# Reading mutations in a nanobody against a YchJ-like protein

The target is a bacterial YchJ-like middle NTF2-like domain-containing protein.

Target sequence: MTESTQKINCPCNPKKLFSDCCEPYLTGKQKPSTPEALMRSRYTAYTLANIDYIQKTMRKKAAENYDPIGAAKWASSVKWLGLTVVEAPAPKNNSGTVTFFAQFFENNTRQEIVEKSLFEKIDGTWFYVGTCPGEKR

Starting nanobody, numbered sequentially along the chain: QVQLQESGGGLVQAGGSLRLSCTTSGFTSNIIFYSWFRQAPGEEREFVGRIYSSTDTTRYADSVKGRFTISRDNAKNTFYLQMNSLKTEDTAVYYCAAFEAFSGTTHWGQGTQVTVSS

Computed backbone of the complex, before any changes:
């Protein structure tokens, strides 16, 4: 029974169990209620190479530019080291942002990404819609 | 965001060679790999090859293996497509592209025309 054995910390936040954090979103039992929750669930999906979840959570320009072959290739080739949310302001109306950085190994080389992710709420559901340059400061 | 610009396209005779350049600018630290694609009129955009930014490892489509080579000059923020033994079916608009980490999105250049005459 895989459900009863999920006593692992969530990839997006080591202070929370996976079952109490991202697992309900990845399994479709719940939808993320904030841009931050959605962003964390997308990070967790990448750590599990769950490319379908990445695709399902995108809309607009981001969905048009989505590259499932590239995403699958990248997700399977890296070892994830962690996620830090720098800023996740309360959303305004149907728009939100999250600034974060994530660290990983690729071919024994430590890499870091910094991103400001853009989100929109469409028909009551949050979606990833784009990105702009992020800052760690 | 990363910005990409192709150059080096033109008219070349079958059997000839041509080198395309893609100059990158803007925010490139989140780019995992760079790619070349091509699109002939009335066809879908076709993968040609890619180079990984961390390792310079390359991959190629079967239709171009042994004829095309991708390389990179990090000091110039430029990567290249060396095309040898060109065939008329290589005629297309060639696009360079960059795959962005985490978003899972690809950013495209404007394209450069390559025409191979018999």

Every structure and binding outcome here is a computational prediction, not a measurement.

## T106D

The starting nanobody is our template. In its CDR3 loop, T106 shares a backbone hydrogen bond with target N65, and both touches and hydrogen-bonds to target D67. Does the T106D variant weaken or strengthen association with the target?

Prediction: Weakens it greatly. No reliable binding pose emerges. A likely reason is that aspartate puts a negative charge beside D67 while removing a hydroxyl that could donate a hydrogen bond to it.

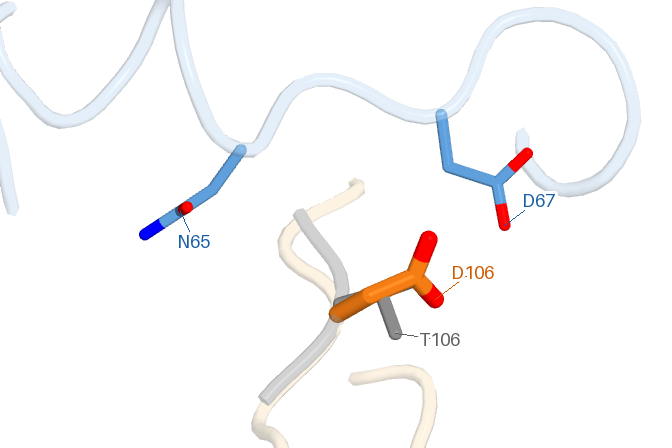
T106D overlaid on the template's pose near target N65 and D67, with the old side chain gray, the new one orange and target residues blue. Dashes in these pictures mark polar contacts in a single prediction; the text counts only contacts that most of the models share.

## N30D

N30, in the binder's CDR1, hydrogen-bonds to the backbone of target V114. Quick check on N30D: gain, loss, or wash?

Prediction: A large loss. The binder can no longer be placed with confidence. The two side chains have nearly the same shape, but aspartate lacks the amide that can donate to a backbone carbonyl, which may be what matters here.

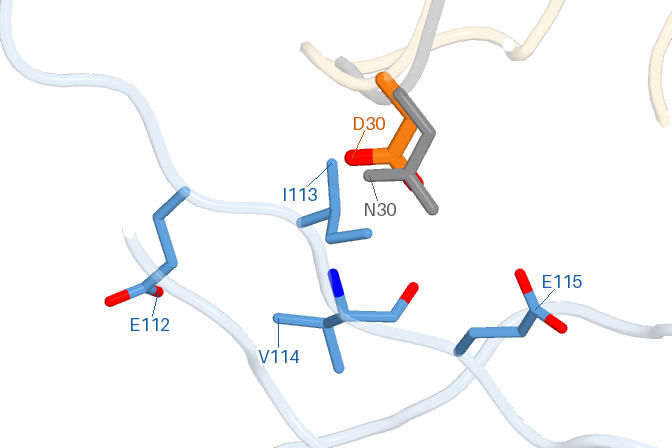
N30D overlaid on the template's pose, beside target E112, I113, V114 and E115.

## S54L

S54, in the binder's CDR2, only grazes target Q111. If S54L goes in, is the complex more or less stable?

Prediction: Much less stable. The pose becomes uncertain, a bigger effect than so light a contact explains. Leucine may be too bulky and nonpolar for this polar edge of the site.

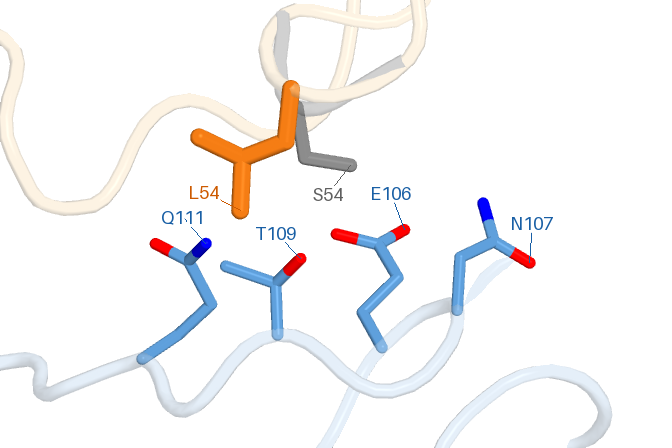
S54L overlaid on the template's pose, near target E106, N107, T109 and Q111.

## R59F

Binder R59, also in CDR2, has no lasting contact with the target. Does R59F weaken or strengthen the association?

Prediction: Weakens it sharply. No dependable pose is found, and the contacts do not explain why. A residue without a steady partner is not necessarily free to change.

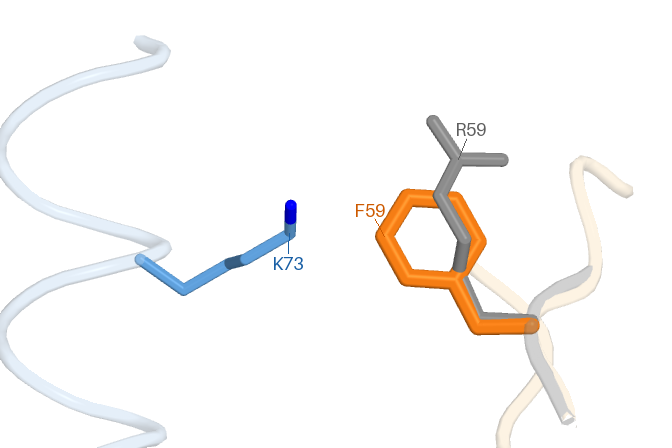
R59F overlaid on the template's pose, with target K73.

## F102Y

F102, in the binder's CDR3, nestles among target M39, R42, Y43, Y46, F100 and I113, and its backbone hydrogen-bonds to Y46. F102Y adds a single hydroxyl: gain, loss, or wash?

Prediction: A large loss. The modelled complex is no longer trustworthy. This largely hydrophobic pocket probably fits phenylalanine closely, leaving a buried hydroxyl short of room or of a well-placed partner.

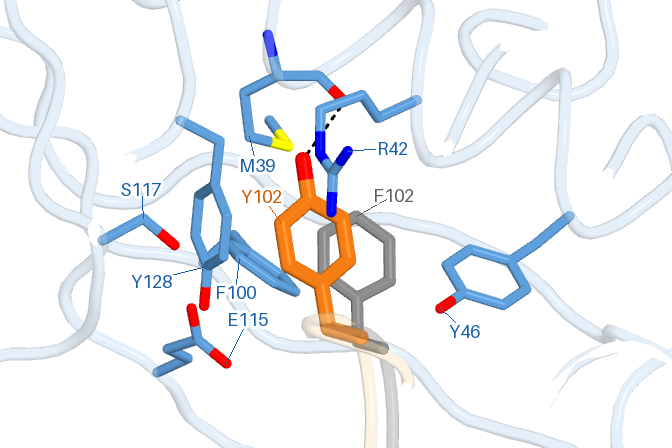
F102Y among target M39, R42, Y46, F100, E115, S117 and Y128.

## T105S

Further along CDR3, binder T105 rests against target N65. If T105S trims away its methyl group, is the complex more or less stable?

Prediction: More stable. S105 keeps the contact with N65, and binder H107 now leans on that residue too. The smaller, unbranched side chain may let the loop settle closer to the target. This variant becomes the template.

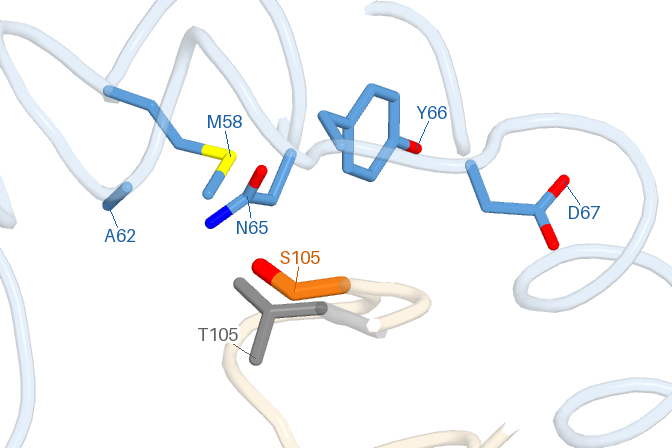
T105S beside target M58, A62, N65, Y66 and D67.

## S105N

The template's S105 lies against target N65, and asparagine offers a longer polar side chain. Does S105N weaken or strengthen the association?

Prediction: Weakens it. N105 still touches N65 and adds hydrogen bonds to the backbone of target A62 and Y66. However, binder H107 loses its contact with N65, and binder N30 its bond to target V114. Accommodating the amide may shift the binder enough to outweigh the local gains. Serine stays.

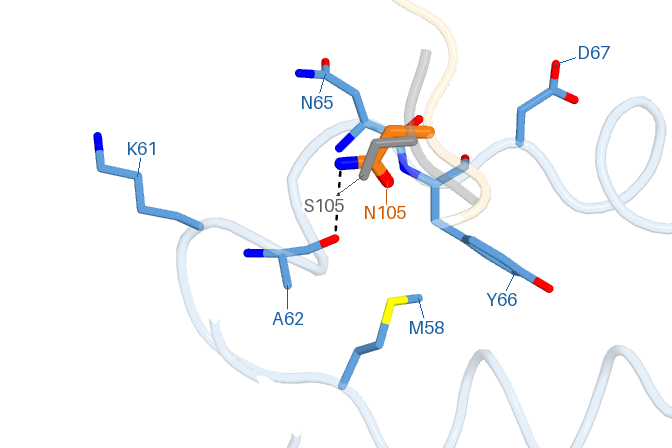
S105N with target A62, N65, Y66 and their neighbors.

## F27I

F27, in the binder's CDR1, lightly brushes target T131, G134 and E135. F27I swaps its ring for a branched aliphatic group: gain, loss, or wash?

Prediction: A loss. I27 makes no persistent target contact, and binder N30 loses its hydrogen bond to the backbone of target V114. In this template, the ring may help position CDR1 for that bond. The mutation is not carried forward.

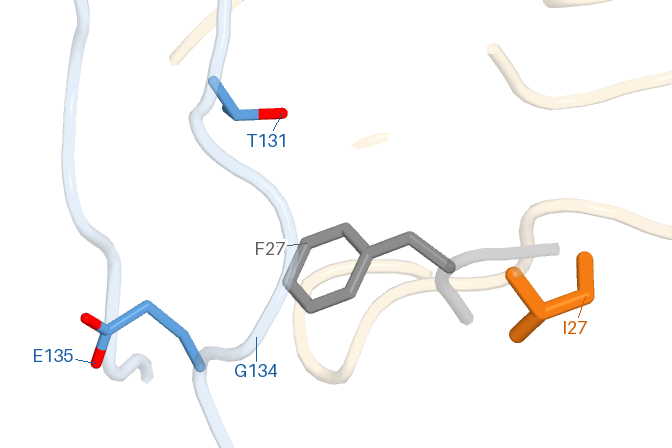
F27I near target T131, G134 and E135.

## S105H

Consider again binder S105, in contact with target N65. If S105H puts a ring there, is the complex more or less stable?

Prediction: Far less stable. The binder finds no convincing pose. Serine outperforms threonine, asparagine and histidine here, which suggests that space is tight.

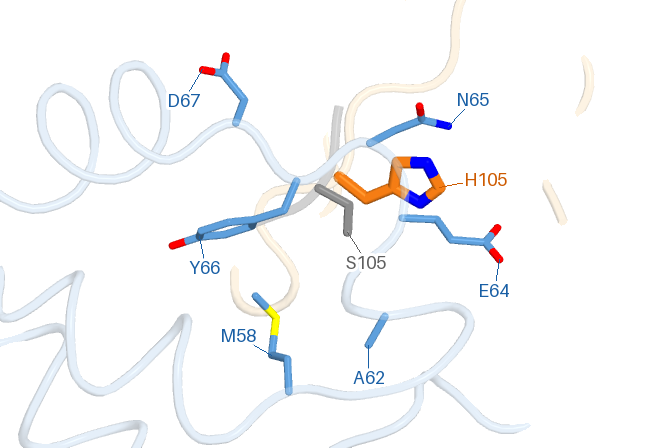
S105H beside target M58, A62, E64, N65, Y66 and D67.

## S103W

Binder S103 follows the pocket-filling F102 in CDR3 and sits against target Y128. Does S103W weaken or strengthen the association?

Prediction: Weakens it greatly. There is no reliable pose to inspect. Tryptophan can stack with tyrosine, but here its bulk may push the loop out of place.

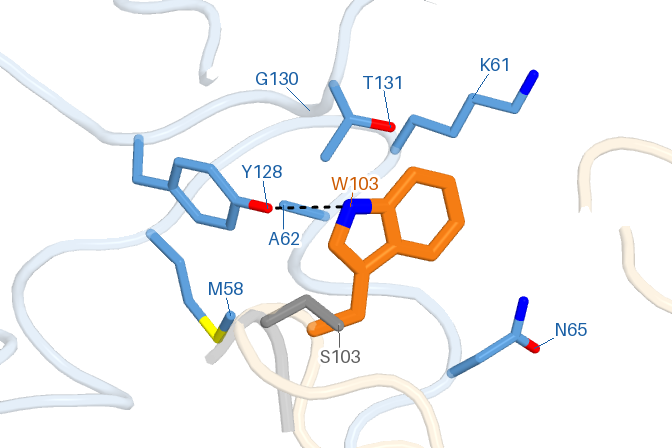
S103W with target M58, K61, A62, N65, Y128, G130 and T131.

## E100D

E100, in the binder's CDR3, lies close to target E115, another negative charge. E100D keeps the charge on a shorter side chain: gain, loss, or wash?

Prediction: A large loss. The binder's placement becomes doubtful, and the contacts offer no clear explanation. Drawing the carboxylate toward the backbone might disturb the shape of CDR3.

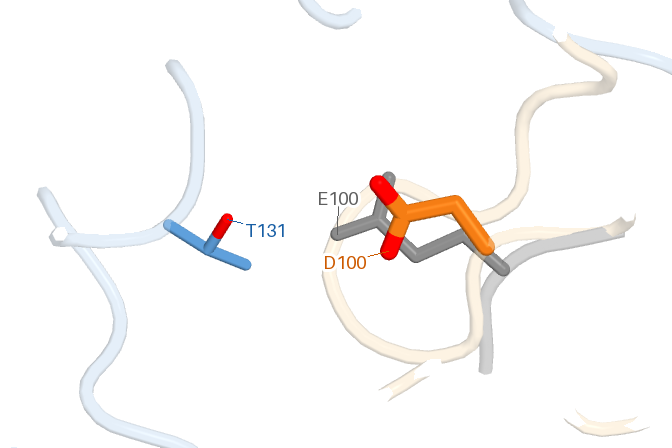
E100D overlaid on the template's pose, near target T131.

## S103T

Return to binder S103 and its contact with target Y128. If S103T keeps the hydroxyl and adds a methyl group, is the complex more or less stable?

Prediction: Less stable. The setback is smaller than with tryptophan, though the pose is again uncertain. Even a small branch may crowd this part of the loop.

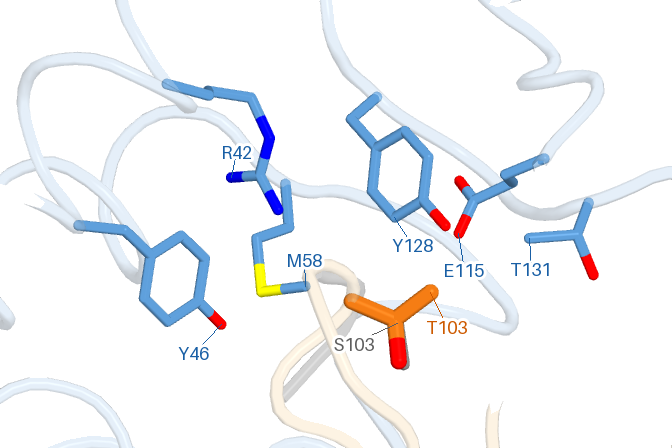
S103T among target R42, Y46, M58, E115, Y128 and T131.

## S103R

S103R replaces the same serine, next to target Y128, with a long, flexible, positively charged side chain. Does it weaken or strengthen the association?

Prediction: Weakens it. R103 contacts target A62 and Y128 and hydrogen-bonds to the backbone of target K61, A62 and E64, while binder H107 loses touch with target N65. Arginine can probably bend out of the way more easily than tryptophan, yet still strains the loop's fit. The template keeps S103.

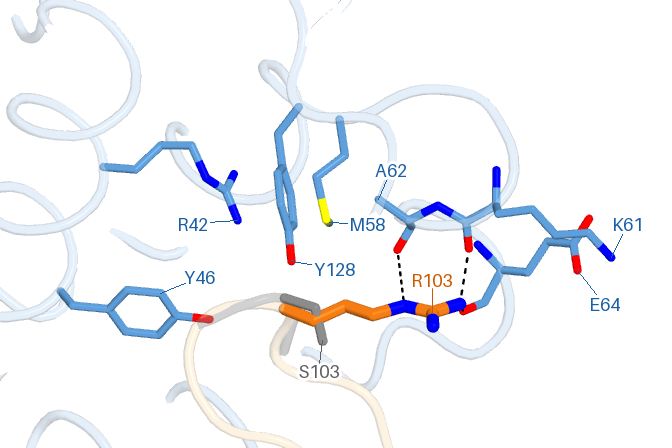
S103R with target K61, A62, E64, Y128 and nearby residues.

## F33W

F33, in the binder's CDR1, makes no consistent contact with the target. Quick check on the larger aromatic of F33W: gain, loss, or wash?

Prediction: A gain. W33 has no consistent target contact either, so direct packing does not explain it. Binder R50 is no longer close to target K73, and separating these positive charges may help, as may firmer support for the binder's loops. The template now carries F33W/T105S.

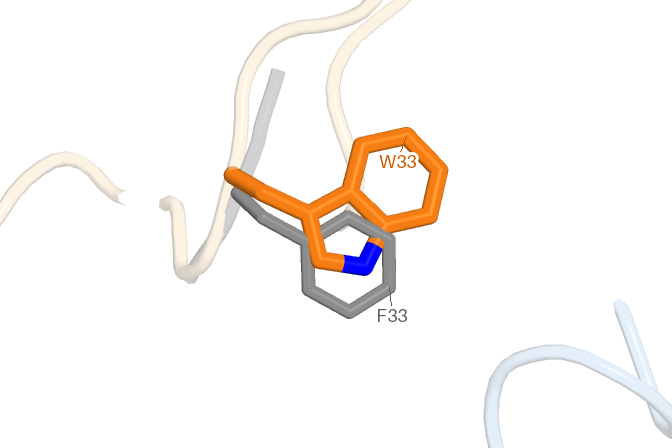
F33W, with no target residue close enough to be drawn.

## F27I alongside W33

In this template, binder F27 lies against target C132, P133 and E135. If F27I goes in now, is the complex more or less stable?

Prediction: More stable. I27 again has no lasting target contact, and binder N30 loses a hydrogen bond to target E115, but this time N30 does bond to the V114 backbone. Binder W33 and R50 both gain packing against target K73, although the like charges of R50 and K73 come close again.

The two F27I variants differ only at position 33, so the effect of this mutation depends on that residue. Removing the ring may let the binder shift toward K73, a move that pays when tryptophan is there to meet it. F27I is kept.

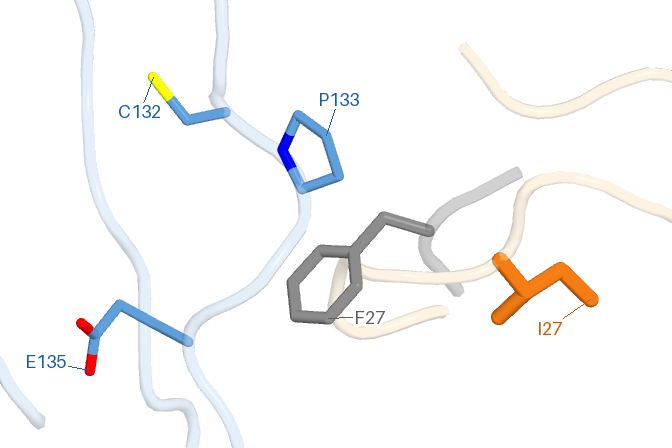
F27I near target C132, P133 and E135.

## What the target wants from a binder

The best variant is F27I/F33W/T105S, which has a confidently modelled interface and is predicted to bind far better than the starting nanobody.

Its sequence: QVQLQESGGGLVQAGGSLRLSCTTSGITSNIIWYSWFRQAPGEEREFVGRIYSSTDTTRYADSVKGRFTISRDNAKNTFYLQMNSLKTEDTAVYYCAAFEAFSGSTHWGQGTQVTVSS

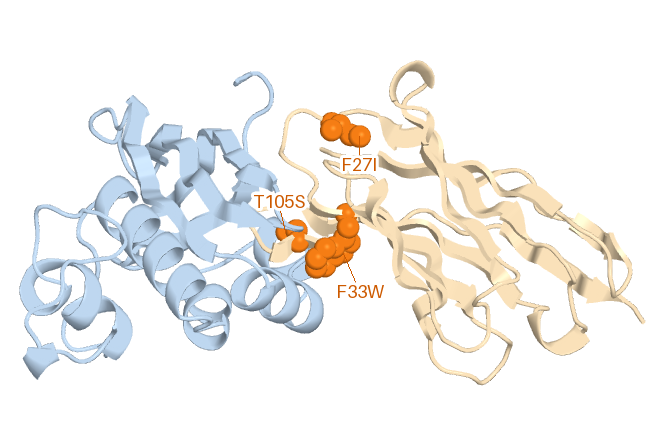
The final complex, with the target pale blue, the binder pale orange and the side chains of F27I/F33W/T105S as orange spheres.

The predictions favor an interface centered on CDR3. Binder F102 fills the pocket formed by target M39, R42, Y43, Y46, F100 and I113, where phenylalanine is strongly preferred to tyrosine. Serine is the best residue tested at binder positions 103 and 105. Binder G104 and T106 pair their backbones with target D67 and N65, respectively, and threonine suits position 106 far better than aspartate.

Around this core, the models favor a neutral amide at binder position 30, facing the backbone of target V114. Hydrophobic binder residues I32, W33, F99 and A101 gather around target W74, and isoleucine is favored at binder position 27 only with W33 present. CDR2 covers the polar edge, where the binder's small S54 hydrogen-bonds to target Q111.

The predictions argue against extra bulk at binder positions 102, 103 and 105, against aspartate at 30, 100 and 106, and against the hydrophobic mutations S54L and R59F. They also favor preserving the fit of the whole interface over adding local hydrogen bonds that cost contacts elsewhere.